# Binder design review: an Agaricomycetidae DRBM domain-containing protein

Target sequence: MAVLQRKNRSDALSWNESTGGPGHAPIWTCKCKIEGEVKGVGTAAHKQDARNIAAEEALKALIDSGWS

Starting binder: QRVRRRRRRMSEEEWRRFFEILPRIARKAVAEGDDFVINQILSALVRLVESGRVDPRRVKILLEMIRRMIEKFPGEKFPKEVLERIEEALKRLQ

Modelled complex:
């Protein structure tokens, strides 16, 4: 299947973005992927805020130790 | 006892990941106009150099690459403050 072929082949940075919650103002969950693997997750009322939280976590994970 | 401060280098695996993956992340962030990601990368690189864990010359190369990419897409995608911050970081790495 193409799924295994696609993980981290061409994309060093990619996103999975979704909303949740029952019939209301949405809560965004954004997952920041490094080479196809989720490395950060953020949740917030606004998509960009959720993306920023996920990106910050993912970049810290990429660099390992000197960040936290 | 170990001794001289040769322990500042990252491992070969960390260095490979740093040098091969992070520039690709920056390229994608520049293409998407994502200044938050670029600013996070800048902050991380400065902190890594200040901690003595990475060769400043490698970081300078990466910062220069990011600057060139942003300059090719002037004005609209990024505030001029991003370029100023990159230039300041390069100066601090001298």

All structures and binding outcomes here are computational predictions, untested by experiment.

## Contacts along the first two binder helices

The first mutant was L22M/I25L/R53L. Binder I25 had packed against target A12, L13, I34 and L59, while L22 grazed target L62 and R53 grazed S65 and G66. The modeled complex suggested much looser binding than with the starting design, the initial template. No reliable pose emerged. Reshaping the well-surrounded I25 may have hurt, but its effect was not isolated.

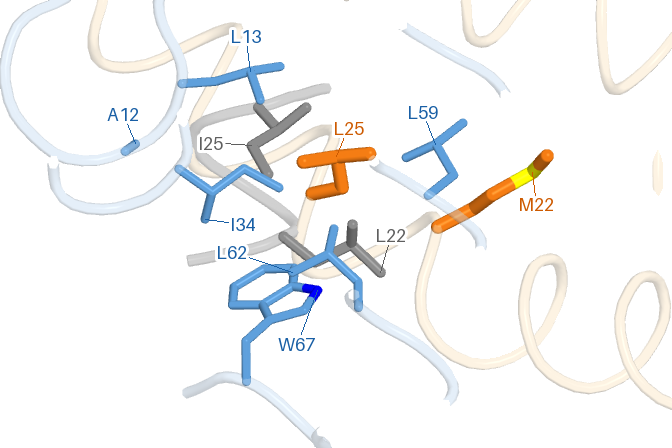
I25L and L22M near target A12, L13, I34, L59 and L62, with old side chains gray, new ones orange and target residues blue. Each close-up shows one of several predicted models, with close polar atoms joined by dashes; the text follows the consensus of the predictions, so the two can differ.

In F36M/I41T/R47K, binder F36 had rested on target N52, I41 on L59, and R47 only lightly on W67. The combination was expected to weaken binding greatly, and its placement was uncertain. Losing an aromatic ring or putting polar threonine against a leucine could each have contributed.

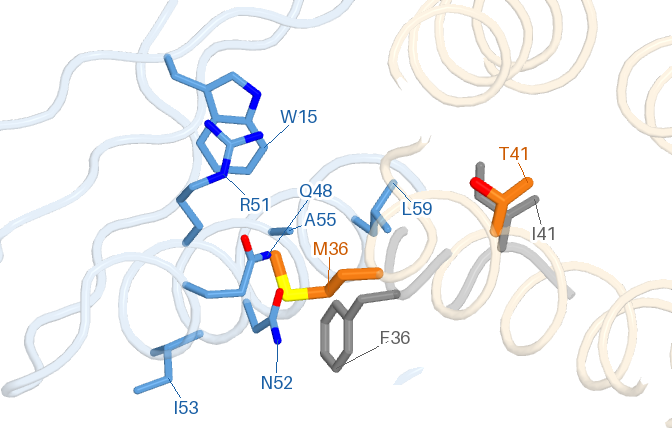
F36M and I41T laid onto the template's pose, near target N52, A55 and L59.

F18L replaced a first-helix residue with no steady target contact. One would expect this mutant to bind more tightly, and it became the template. L18 packed on target L62 and I63; elsewhere, binder R47 gained a salt bridge to target D64, while L48 lost its packing on I63. Leucine probably fitted this aliphatic patch better than the rigid ring had.

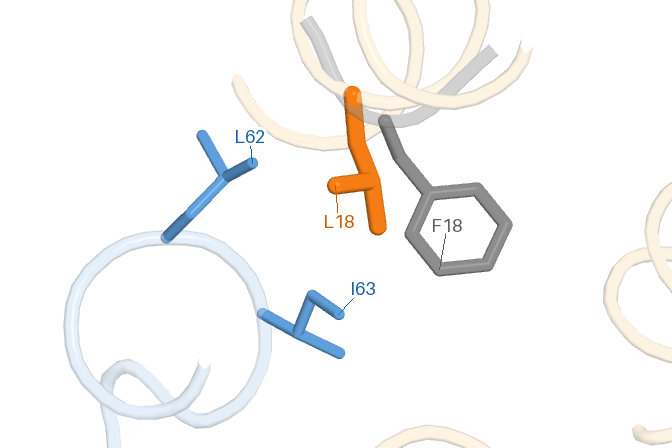
F18L beside target L62 and I63.

R17G removed a binder arginine that had formed a salt bridge with target E35. It gave a severely compromised predicted affinity, with no dependable pose. Glycine both removes the charge and favors helices poorly, and either could explain the loss.

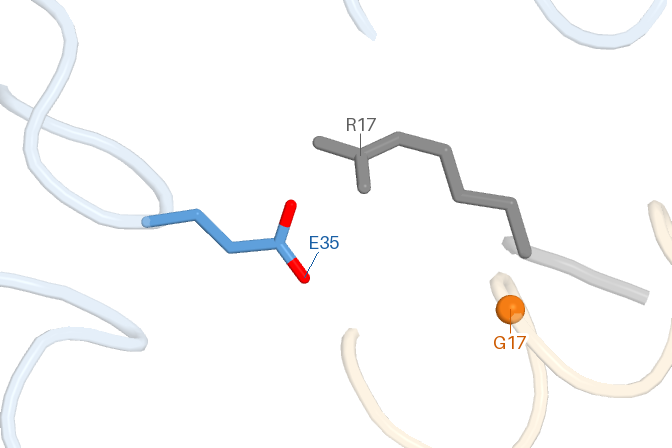
R17G beside target E35.

## The fourth helix, the N52 patch and neighboring contacts

E84R reversed a charge on the binder's fourth helix, at a position without steady target contact. The model suggested tighter binding, and the mutation joined F18L in the template. R84 made no steady contact either, although binder L48 regained its packing on target I63. Any benefit was presumably indirect.

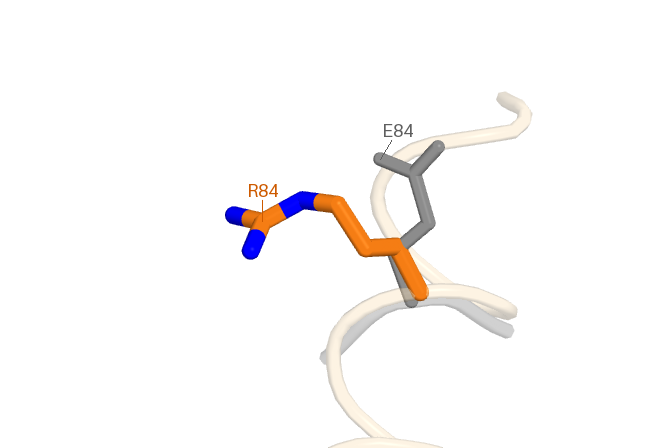
E84R, with no target residue close enough to draw.

F36G removed the second-helix ring that by then lay across target N52, A55 and E56. It was expected to weaken binding. G36 scarcely reached N52, and although binder K28 gained a salt bridge to target D11, the R47 bridge to target D64 and L48 packing on I63 disappeared. The ring's broad cover of the target helix probably mattered.

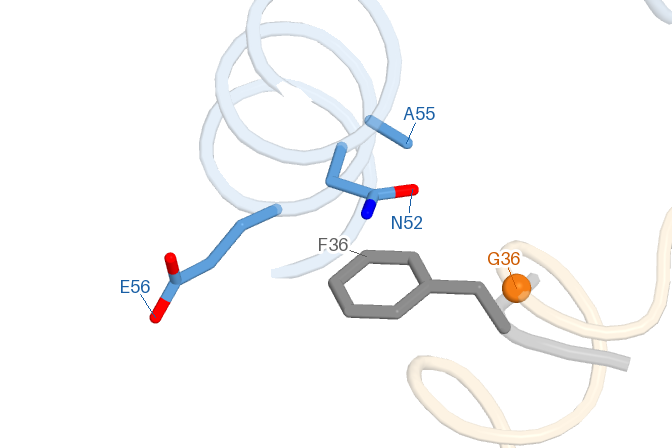
F36G opposite target N52, A55 and E56.

F36Y/Q40N/R53K changed the same ring along with binder Q40, which had packed on target E56 and L59, and R53, which had brushed D64, S65 and W67. One would expect far weaker binding than with the template. The mutant could not be placed confidently, leaving open whether the added hydroxyl, the shorter amide or the lysine was responsible.

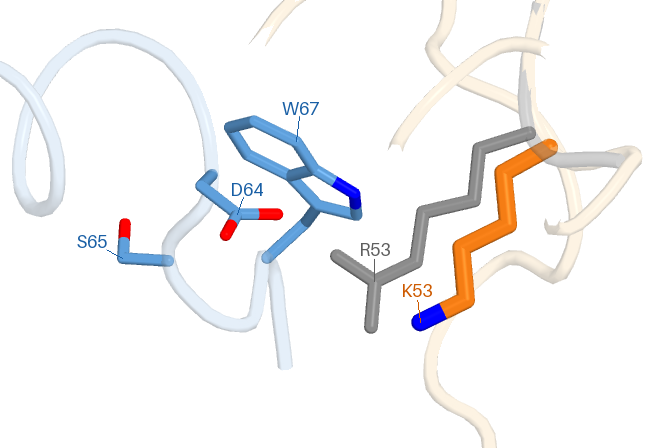
R53K laid onto the template's pose, near target D64, S65 and W67.

In E14L/K28L/I41W, binder E14 had skimmed target W67, K28 had packed on L13 and hydrogen-bonded to its backbone, and I41 had met L59. Together, the mutations sharply reduced predicted affinity and left no trustworthy pose. Leucine cannot supply lysine's side-chain hydrogen bond, and tryptophan may have crowded L59, but neither was tested alone.

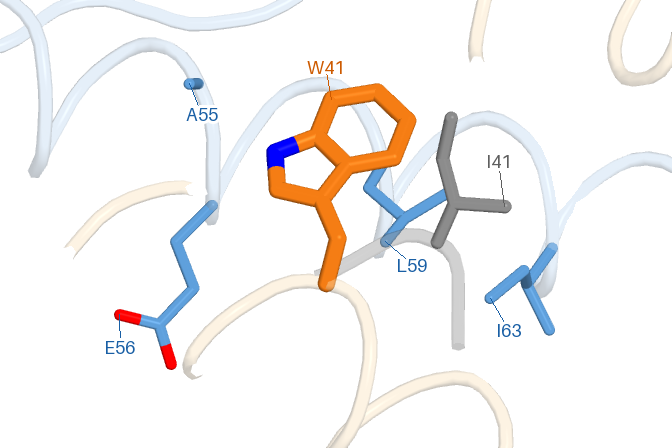
I41W near target A55, E56, L59 and I63.

## The first helix and the ring at position 36

L18F/L22M/R24N altered three first-helix contacts: binder L18 on target L62 and I63, L22 on I63, and R24 on A12. The modeling suggested much looser binding, without a settled arrangement. Restoring phenylalanine plausibly gave up the earlier gain, but the start had tolerated F18, so the other mutations may have added to the damage.

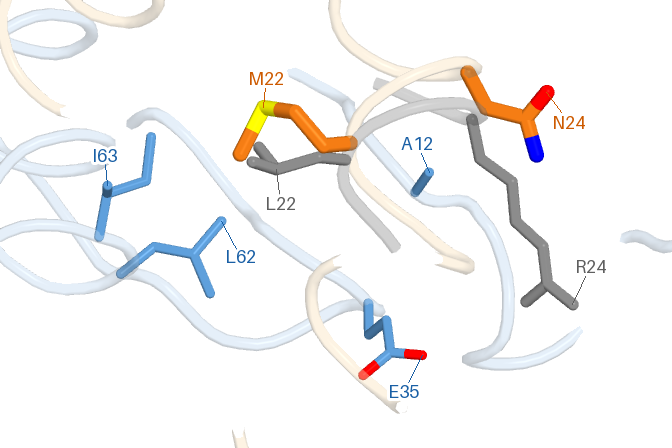
R24N and L22M laid onto the template's pose, near target A12, E35, L62 and I63.

F36L put an aliphatic side chain in place of the ring covering target N52, A55 and E56. It was expected to weaken binding drastically, and no credible pose was found. Hydrophobicity alone seemed insufficient, though the contacts did not explain why leucine fared worse than glycine.

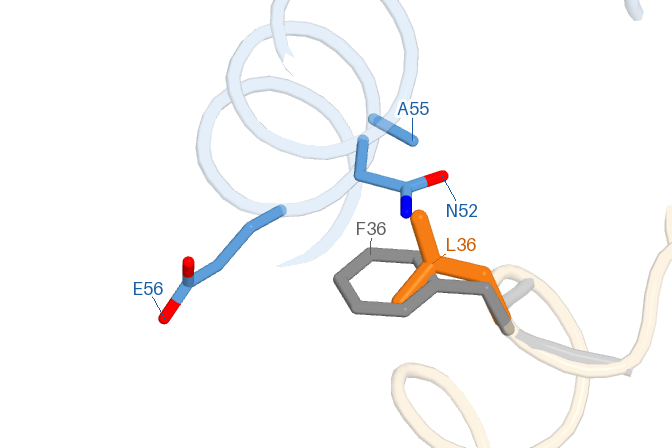
F36L laid onto the template's pose, opposite target N52, A55 and E56.

F36S offered the same three target residues a small polar group. One would expect this mutant to bind more weakly. S36 hydrogen-bonded to target N52, while binder Q40 left target L59, packed on A55 and bonded to the backbone of N52 and E56. These new contacts apparently could not replace the ring's flat packing surface.

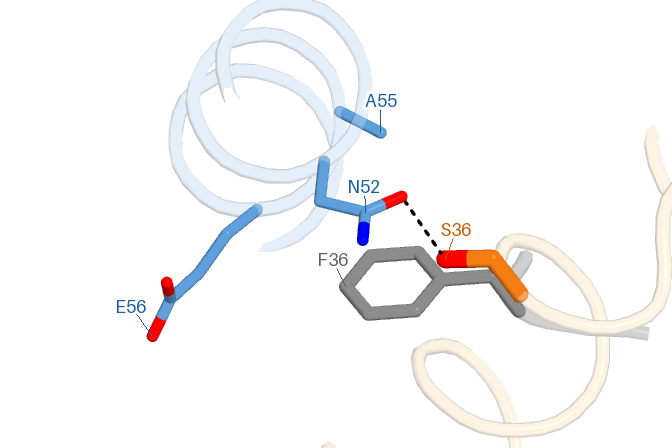
F36S opposite target N52, A55 and E56.

K28R exchanged the binder lysine that had packed on target L13 and bonded to its backbone. The predicted affinity fell. Yet R28 kept both interactions and added a salt bridge to target D11, and binder V37 gained packing on L13. The contacts did not account for the decline.

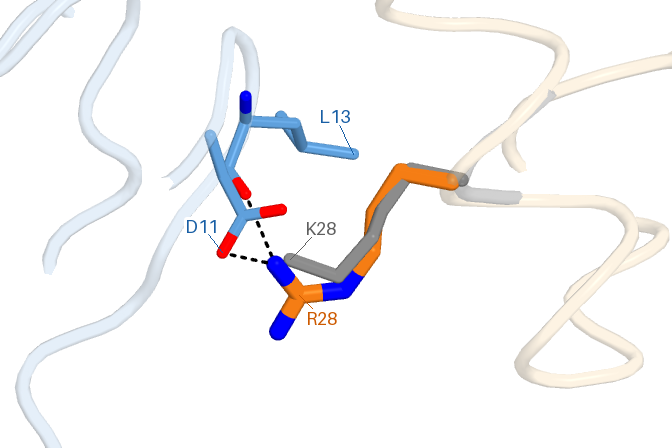
K28R beside target D11 and L13.

In E14Q/F36V/R53N, binder F36 had covered target N52, A55 and E56, E14 had grazed W67, and R53 had skirted D64, S65 and W67. The model suggested far looser binding and offered no reliable placement. Losing the ring was a plausible cause, given the single mutants at 36, although valine was not tested separately.

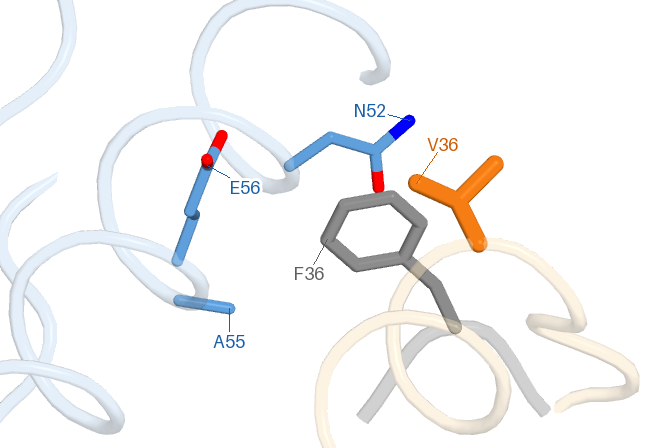
F36V opposite target N52, A55 and E56.

## The I34 and I63 patches and outlying binder positions

In I21L/L48Q/K80D, binder I21 had packed on target I34, E35 and L62, L48 had packed on I63, and K80 had lacked steady contact. The combination was expected to improve binding and was carried forward as the template. L21 kept those contacts and added target A12. Binder Q48 stayed on target I63 while hydrogen-bonding to D64, R17 gained packing on W67, and D80 made no steady contact. Glutamine may have suited a boundary between nonpolar and acidic surface, but no single mutation could be credited.

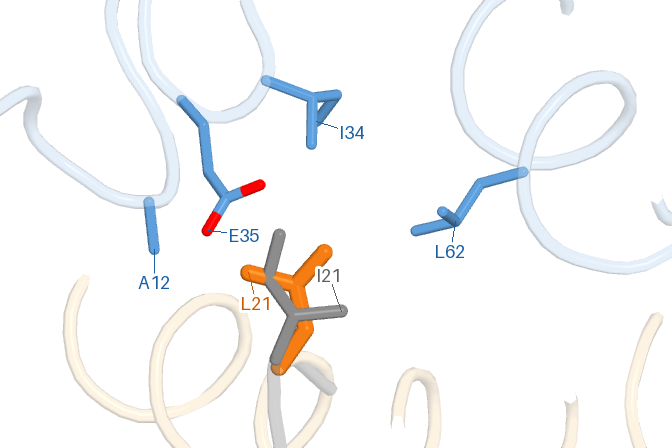
I21L among target A12, I34, E35 and L62.

R4D/F36G/V54I combined removal of the ring on target N52, A55 and E56 with mutations at two binder loop positions lacking steady contact. One would expect weaker binding than with the new template. D4 and I54 remained unengaged, G36 only brushed N52, and binder E32 lost its salt bridge to target R51. The decline was consistent with F36G alone.

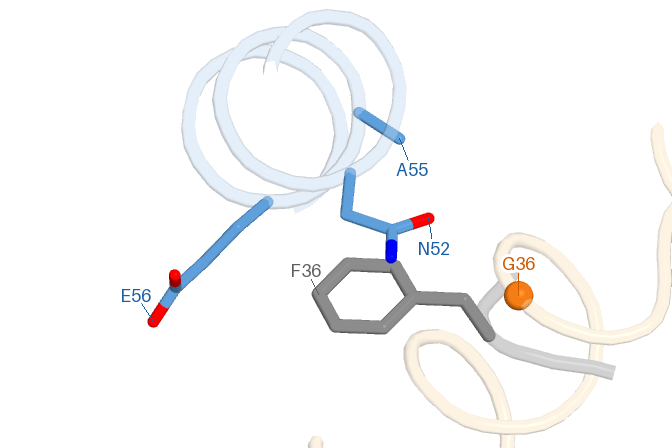
F36G opposite target N52, A55 and E56.

R9N changed a binder loop residue that had no steady target contact. It gave a greatly reduced predicted affinity and an unresolved pose. No direct contact explained this result.

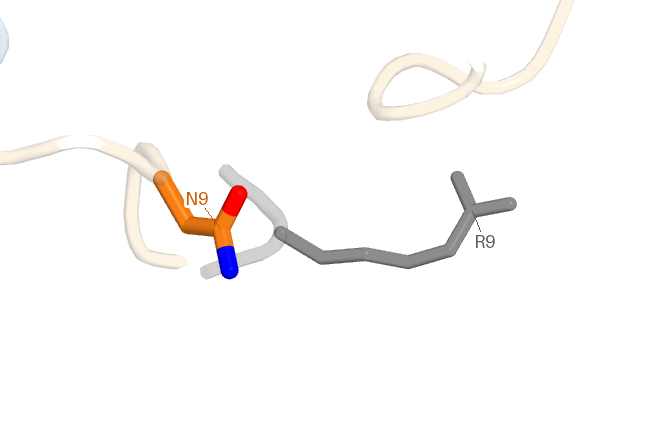
R9N laid onto the template's pose, with no target residue close enough to draw.

## What the predictions favor

The best design carried F18L/I21L/L48Q/K80D/E84R. It had a confidently modeled interface and was predicted to bind far better than the start.

Final binder: QRVRRRRRRMSEEEWRRLFELLPRIARKAVAEGDDFVINQILSALVRQVESGRVDPRRVKILLEMIRRMIEKFPGEKFPDEVLRRIEEALKRLQ

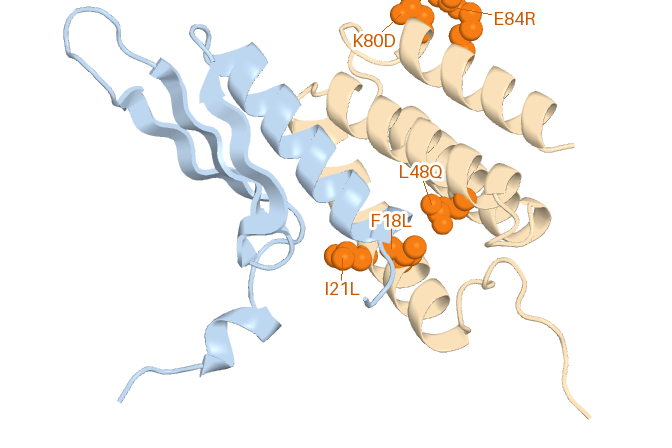
The whole final complex, with the target pale blue, the binder pale orange and side chains differing from the start as orange spheres.

The predictions favor aliphatic side chains against the target's nonpolar surface: binder L18 and L22 on target L62 and I63, L21 and I25 around A12 and I34, V37 on L13, I41 on L59 and A44 on I63. Of these, only L18 was supported by a single mutation. Position 36 favors phenylalanine across target N52, A55 and E56, with binder Q40 alongside on E56 and L59.

Around that core, the models favor complementary polar groups: binder R17 and R24 at target E35, K28 at D11 and the L13 backbone, E32 and D34 at R51, and R47 and Q48 at D64.

They argue against replacing binder F36, restoring phenylalanine at 18, putting glycine at 17 or exchanging K28 for arginine. Extra hydrogen bonds or salt bridges did not guarantee better predicted binding, and positions without target contact were not automatically free to change: the models favored arginine at both 9 and 84.